# Varying a minibinder against a Rhodococcus chagasin domain protein

The target is the proteinase inhibitor I42 chagasin domain-containing protein from Rhodococcus.

Target sequence: MKHIATGPKDVTVGVGDTIELHLRENTSRDYCWSTSRVGEGLVLRDIRFLPSKNPLPGGTGERVFCFKARRAGTWPISLRMRKHADLVADRANMTVTVA

Starting binder sequence: PTKKELREDFLIIAKEYNKYESDLTKALDEKDDKAMAEGNVNLADQKSIIIHYVKDDPEQDKDELKTLRSFIKRAKKVIKKYEDYID

Structure prediction before any mutation:
């Protein structure tokens, strides 16, 4: 089963399910979302960029993180809007409960 | 951004790339599950940053772009090894 989250939010999923996290991201070269922590029960499977997917005026693209839930438990996801390791402009956190 | 700024960013991104590729490669060789999981996240993130970077500016140096595209190809191969290991 596939679960879609727009923005960071706590979710409950089953083992084997996929979580697709969408985060708004400017098209500028300076910063993009990346993960900084992924709980052991989750596997990061893919990172994609969807230009102009957001229907809002002045639209930005979306960075999409795809995780697979491997193990039951409560697992963190932490992300940073960064250029390189030392230049961070924003942060996001969520919890995935895998039943 | 200026050409100087683009070069400075490239050097940092390349240094980080080489570290993350090396870390995941070593973790795979040693079958260190925790290091592999961390390495996969770091390398996948760096690949995404590089893909973002190569699309943005025609003023970026052509040799630097070729290097960044090479990083993307290499990253895909190393990450695939990890994905095969955990499947």
């Amino acid at each position: 089963m596939k679960h879609i989250a727009t923005g960071p939010k706590d979710v409950t999923v089953g083992v084997g399910d996929t979580i697709e996290l969408h985060l708004r991201e400017n098209t500028s070269r300076d910063y993009c979302w990346s993960t900084s922590r992924v709980g052991e029960g989750l596997v990061l499977r893919d990172i994609r960029f969807l230009p102009s997917k957001n229907p809002l005026p002045g639209g930005t693209g979306e960075r999409v993180f795809c995780f697979k839930a491997r193990r039951a438990g409560t697992w963190p996801i932490s992300l940073r809007m960064r250029k390189h390791a030392d230049l961070v402009a924003d942060r996001a956190n969520m919890t995935v409960t895998v039943a | 951004p200026t050409k100087k700024e683009l070069r400075e960013d490239f050097l940092i991104i390349a240094k980080e790339y080489n570290k993350y590729e090396s870390d995941l490669t070593k973790a795979l060789d040693e079958k260190d599950d925790k290091a592999m999981a961390e390495g996969n996240v770091n390398l996948a993130d760096q690949k995404s940053i590089i893909i973002h970077y190569v699309k943005d500016d025609p003023e970026q140096d052509k040799d630097e772009l070729k290097t960044l595209r090479s990083f993307i190809k290499r990253a895909k191969k190393v990450i695939k090894k990890y994905e095969d290991y955990i499947d």

All structures here are computed models, and the binding outcomes drawn from them are predictions, not measurements.

1. Asp56Ile and Tyr82Lys together are predicted to impair binding severely relative to the starting design, our initial baseline. Binder Asp56, on helix 2, has no steady contact with the target, while Tyr82, on helix 3, only grazes target Val43 and Arg70. The mutant cannot be placed reliably on the target. Such sparse contacts do not explain the loss, and neither change can be blamed alone.

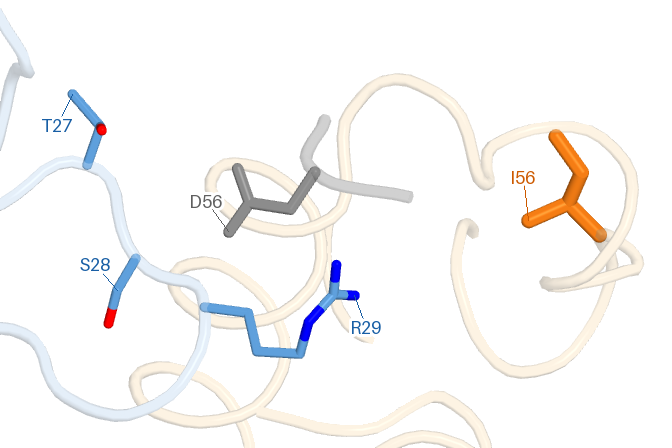
Asp56Ile laid onto the baseline pose near target Thr27, Ser28 and Arg29, with the old side chain gray, the new one orange and the target residues blue. In every panel, a dashed line is a polar contact in that particular model; a bond that most other predictions lack is treated as absent in the text.

2. His52Pro is predicted to impair binding greatly. From helix 2, the histidine hydrogen bonds to target Arg63 and the backbone of Ser28, and rests against target Arg29 and Cys32. With proline, the model finds no convincing arrangement of the complex. Proline cannot replace those polar contacts and tends to break helices, so both effects may contribute.

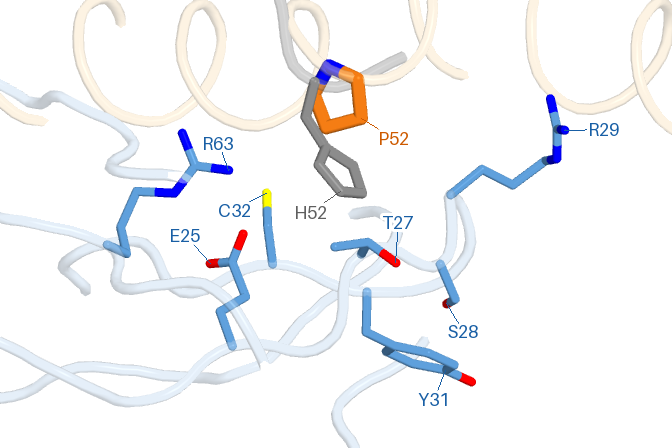
His52Pro laid onto the baseline pose, among target residues including Ser28, Arg29, Cys32 and Arg63.

3. With Asp57Ala, predicted binding is about the same. The aspartate, in a binder loop, lies against target Arg29 and forms a salt bridge with it. Alanine makes no lasting contact, though binder His52 now touches target Thr27. The salt bridge seems to be worth little, as is common for charge pairs that compete with water. The baseline keeps Asp57.

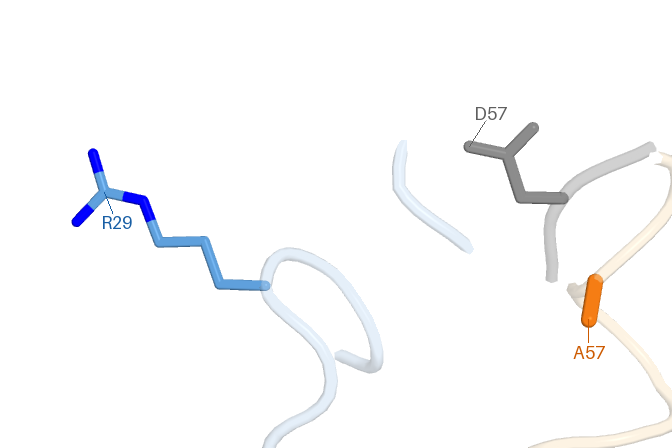
Asp57Ala beside target Arg29.

4. Combining Ile12Arg with Asp87Leu is predicted to impair binding sharply. In the baseline, Ile12 on helix 1 leans on target His84, and Asp87, the binder's last residue, forms a salt bridge with target Arg45. The mutant has no dependable pose. Putting a charge at a nonpolar contact could be costly, as could removing the arginine's partner, but the two effects cannot be separated here.

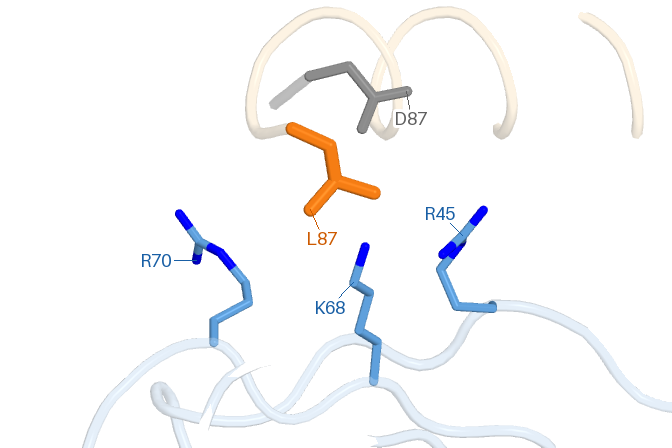
Asp87Leu with target Arg45, Lys68 and Arg70.

5. Asn40Met is predicted to impair binding. The asparagine, on helix 2, hydrogen bonds to the backbone of Leu44 in a target strand. Methionine merely brushes that residue, and binder Ile86 also loses its contact with target Val43. An available backbone group needs a polar partner, so the likely cost is the hydrogen bond that the nonpolar side chain gives up.

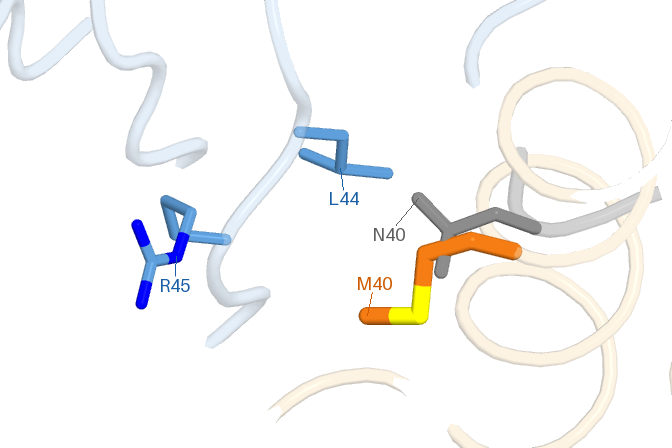
Asn40Met next to target Leu44 and Arg45.

6. The prediction for Asp45Gln is impaired binding. Asp45 sits on helix 2 against target Ser34 and Thr35, hydrogen bonding to both the side chain and the backbone of the threonine. The glutamine mutant cannot be positioned with confidence. Glutamine can still form hydrogen bonds, but it is a carbon longer and may fit poorly this close to the target strand.

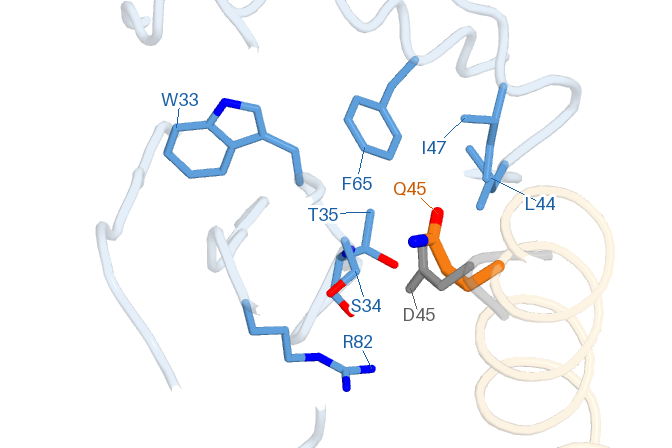
Asp45Gln among target residues including Trp33, Ser34, Thr35 and Phe65.

7. Pro1Val paired with Ile49Val is predicted to impair binding by a wide margin. The binder's first residue only skims target Arg29, whereas Ile49 on helix 2 rests on target Cys32. No trustworthy complex emerges for the mutant. Valine may be too short to fill the space beside that cysteine, although an effect of losing the proline cannot be excluded.

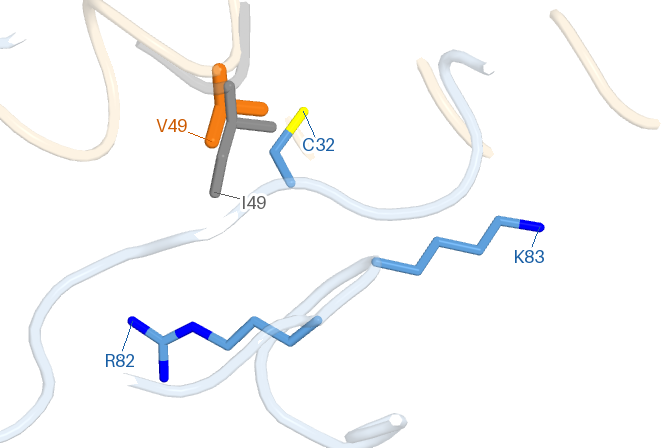
Ile49Val with target Cys32, Arg82 and Lys83.

8. Glu16Gln and His52Asn, made together, are predicted to impair binding heavily. Glu16 on helix 1 forms a salt bridge with target Arg82 and hydrogen bonds to the backbone of target Ala85, while binder His52 links the target's Ser28 and Arg29 with Cys32 and Arg63. The mutant's placement is uncertain. Asparagine may lack the reach and flat surface of the histidine ring, but this pair does not isolate that change.

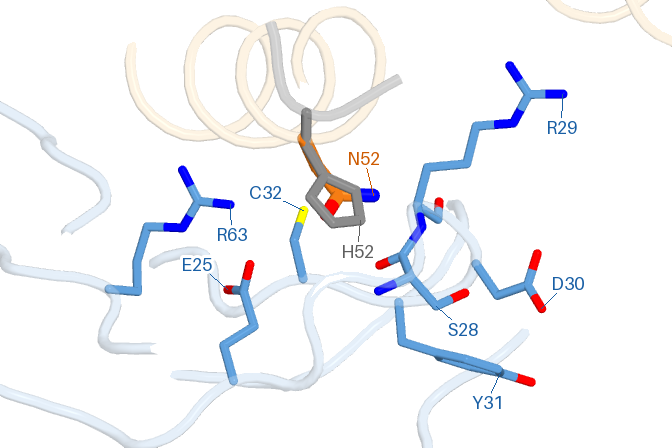
His52Asn surrounded by target residues including Ser28, Arg29, Cys32 and Arg63.

9. Ile49Phe is predicted to improve binding greatly. Where isoleucine rests only on target Cys32, phenylalanine also reaches target Lys83, and binder His52 gains a contact with target Thr27. The ring probably covers this patch more fully, since the long hydrocarbon stem of a lysine offers good nonpolar surface despite its charged tip. This mutant replaces the starting design as the baseline.

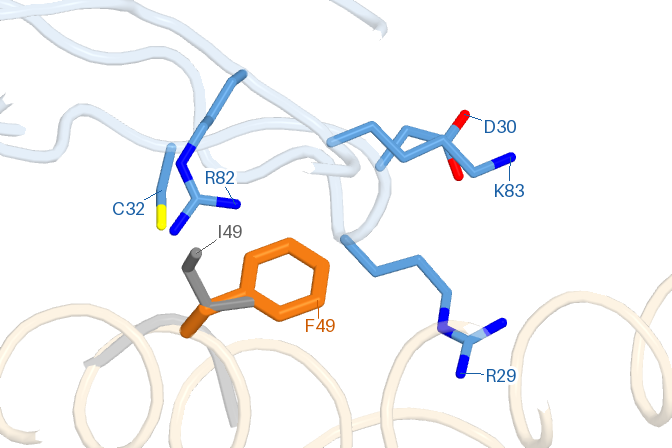
Ile49Phe with target Arg29, Asp30, Cys32, Arg82 and Lys83.

10. Adding Glu83Leu is predicted to improve binding. The glutamate, on binder helix 3, hardly meets target Arg45 despite their opposite charges, whereas leucine settles against it. Real packing along the arginine appears to be worth more than a nearby charge that forms no salt bridge. Leu83 joins Phe49 in the baseline.

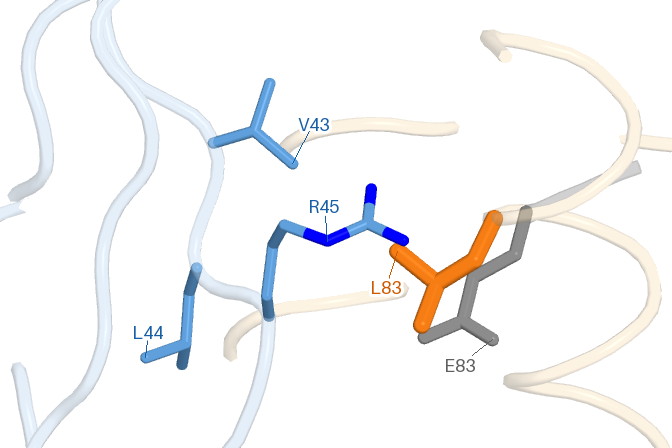
Glu83Leu beside target Val43, Leu44 and Arg45.

11. Glu16Ala leaves predicted binding essentially unchanged. In this baseline, the glutamate touches target His84 and hydrogen bonds to the backbone of target Ala85, and alanine keeps neither contact. Their benefit may roughly cancel the cost of holding a flexible, charged side chain still and partly out of water. The change is not carried forward.

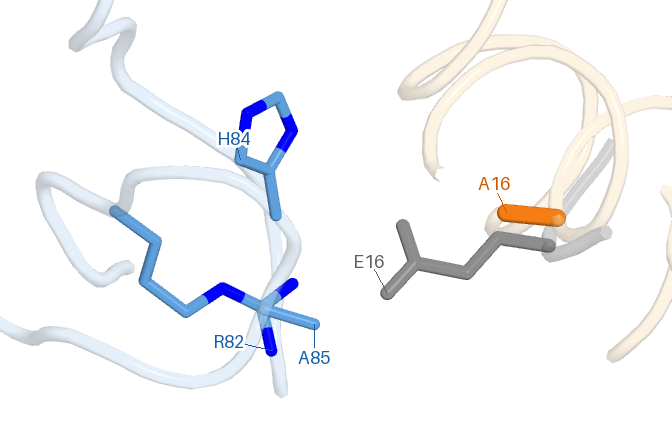
Glu16Ala near target Arg82, His84 and Ala85.

12. Ala44Phe is predicted to make little difference to binding. The alanine on helix 2 scarcely reaches target Leu44 and Ile47, while phenylalanine lies along target Leu44, Arg45, Asp46 and Ile47. There is evidently room for a ring, but the contacts do not explain why the added packing brings no gain. Ala44 stays.

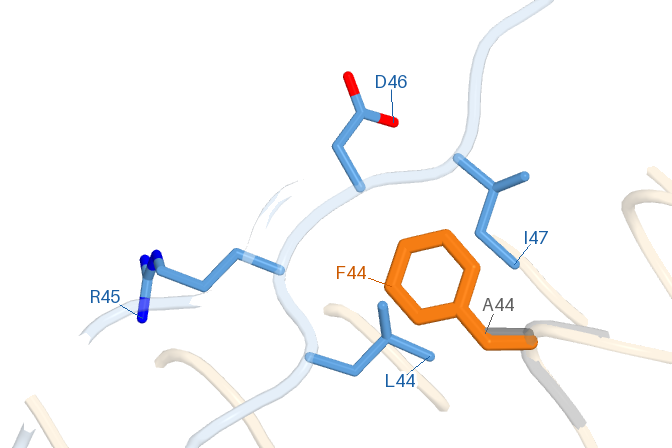
Ala44Phe alongside target Leu44, Arg45, Asp46 and Ile47.

13. Together, Asp9Gln and Ser48Asp are predicted to impair binding strongly. Asp9 on helix 1 forms a salt bridge with target Lys83, albeit near the like charge of target Asp30, and glutamine there only grazes target His84. On helix 2, the new Asp48 keeps serine's contact with target Ile47 and turns its hydrogen bond to target Arg63 into a salt bridge. Binder Phe49 also reaches target His84. The lost bridge to Lys83, or the cost of partly burying a charge at position 48, may outweigh these additions.

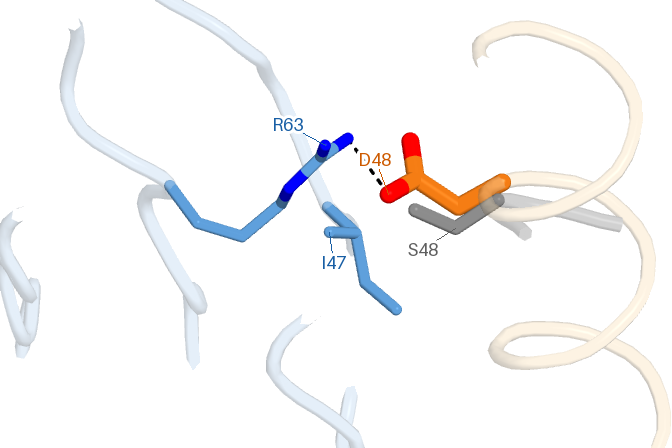
Ser48Asp with target Ile47 and Arg63.

14. Asp56Asn plus Asp57His is predicted to improve binding. Asp56 has no steady partner, but asparagine hydrogen bonds to the backbone of target Thr27 and Arg29. His57 trades the salt bridge with target Arg29 for packing and a hydrogen bond with target Asp30. Elsewhere, binder Tyr53 meets that same aspartate, and binder Asp9 hydrogen bonds to target His84. Unlike aspartate, both new side chains can donate hydrogen bonds, which may suit this target loop. The credit belongs to the pair, and both enter the baseline.

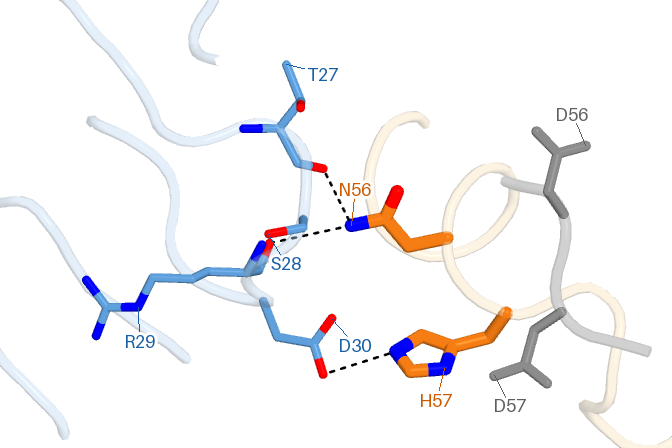
Asp56Asn and Asp57His by target Thr27, Ser28, Arg29 and Asp30, with the old binder laid onto the new pose.

15. With Asn40His and Phe49Leu, predicted binding holds roughly level. Histidine preserves the hydrogen bond to the backbone of target Leu44, and leucine keeps touching target Lys83 but leaves Cys32. Binder Glu16 and Gln46 gain polar contacts with target Arg82. Meanwhile, binder Asp9 and Ile13 lose their hold on target His84, as does binder Val41 on target Thr35. Gains and losses may balance, and neither change is kept.

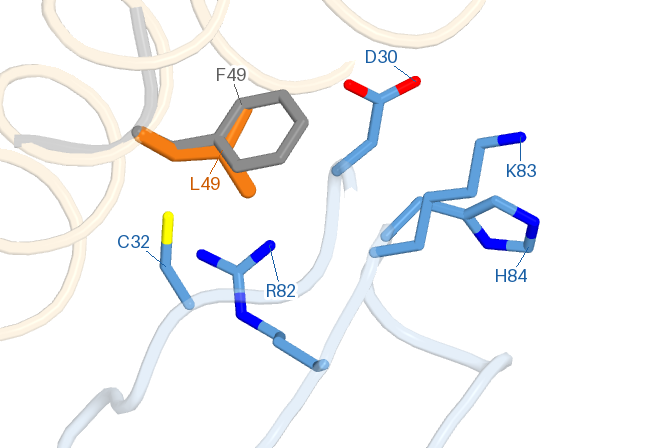
Phe49Leu with target Asp30, Cys32, Arg82, Lys83 and His84.

16. Asp45Ala is predicted neither to improve nor to impair binding appreciably. Alanine still touches target Ser34 but gives up the packing and hydrogen bonds with target Thr35. Those bonds look dispensable in this baseline, which suggests that glutamine's earlier problem is its length, although that mutant has a different background. The baseline retains Asp45.

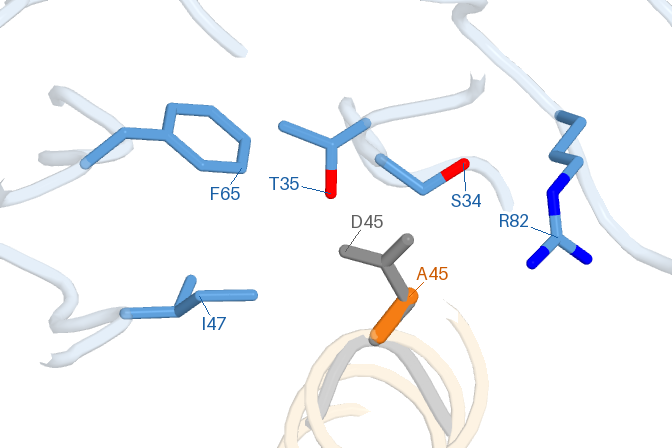
Asp45Ala near target Ser34, Thr35, Ile47, Phe65 and Arg82.

17. On its own, Phe49Leu has little effect on predicted binding. Leucine again keeps target Lys83 and loses Cys32, binder Glu16 and Gln46 engage target Arg82, and binder Ile13 parts from target His84. An aromatic ring therefore seems unnecessary here. What leucine and phenylalanine share, and the original isoleucine lacks, is contact with the lysine. Phe49 remains in place.

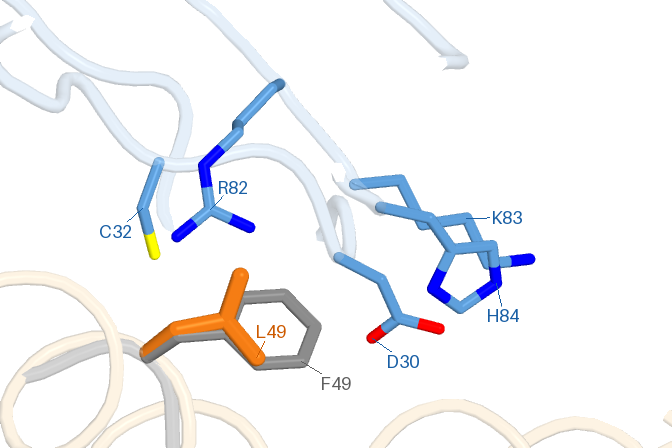
Phe49Leu among target residues including Cys32, Lys83 and His84.

18. For Asp45Asn, predicted binding is close to that of the baseline. Asparagine maintains the contact with target Ser34 and the hydrogen bonds to target Thr35. Binder Asp9 and Phe49 now lie against target His84, while Asp9 loses its salt bridge to target Lys83 and binder Tyr53 leaves target Asp30. Position 45 apparently does not need a negative charge, but the change is not adopted.

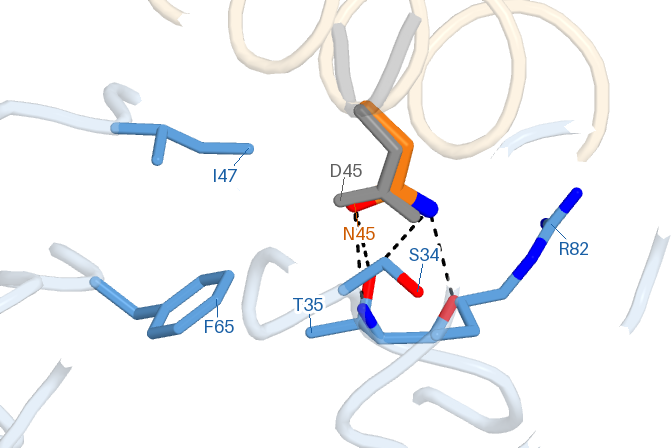
Asp45Asn with target Ser34, Thr35, Ile47, Phe65 and Arg82.

19. Ala44Trp is predicted to leave binding much as it is. Like phenylalanine, tryptophan spreads over target Leu44, Arg45, Asp46 and Ile47, a stretch that alanine hardly reaches. This partly charged surface may offer little reward for being covered by a ring. The baseline keeps its alanine.

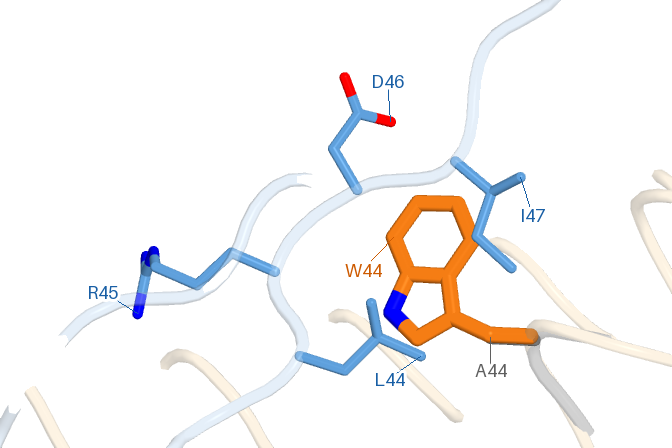
Ala44Trp alongside target Leu44, Arg45, Asp46 and Ile47.

The best design overall is mutant 14, which carries Ile49Phe, Asp56Asn, Asp57His and Glu83Leu. Its interface is modelled with confidence, and it is predicted to bind far better than the starting design.

Final binder sequence: PTKKELREDFLIIAKEYNKYESDLTKALDEKDDKAMAEGNVNLADQKSFIIHYVKNHPEQDKDELKTLRSFIKRAKKVIKKYLDYID

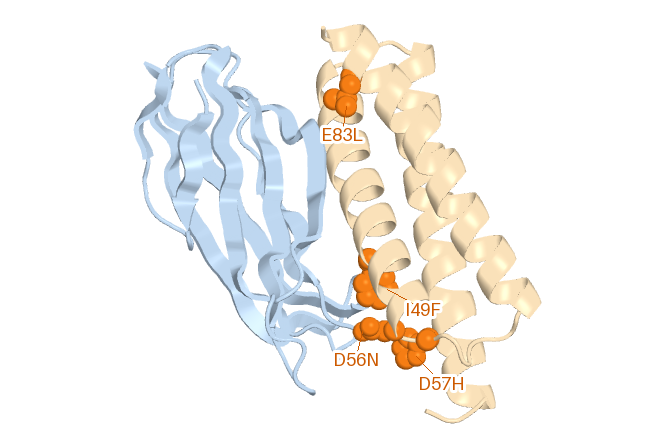
The whole final complex, with the target pale blue, the binder pale orange and the side chains that differ from the start as orange spheres.

The predictions favor a binder that lays helix 2 across the target's strands, with a nonpolar side chain at position 49 that reaches target Lys83. Phenylalanine there gives the largest gain from a single change, and leucine does about as well in the final background. On the same helix, they favor keeping His52 against target Cys32 and the neighboring loop, and a polar residue at 40, asparagine or probably histidine, to bond with the backbone of target Leu44. Position 45 does best with a compact side chain, whether aspartate, asparagine or alanine.

Around that core, the models favor leucine at binder position 83 against target Arg45, and the pairing of Asn56 and His57 against the target loop from Thr27 to Asp30. Binder Asp9, Ile12, Ser48 and Asp87 are sensible to keep, though each is changed only in a double mutant. The changes to avoid are proline at 52, methionine at 40 and glutamine at 45, and more tentatively valine at 49 and aspartate at 48. Extra contact alone is a poor guide: large rings at binder position 44 touch more of the target with no predicted gain in binding.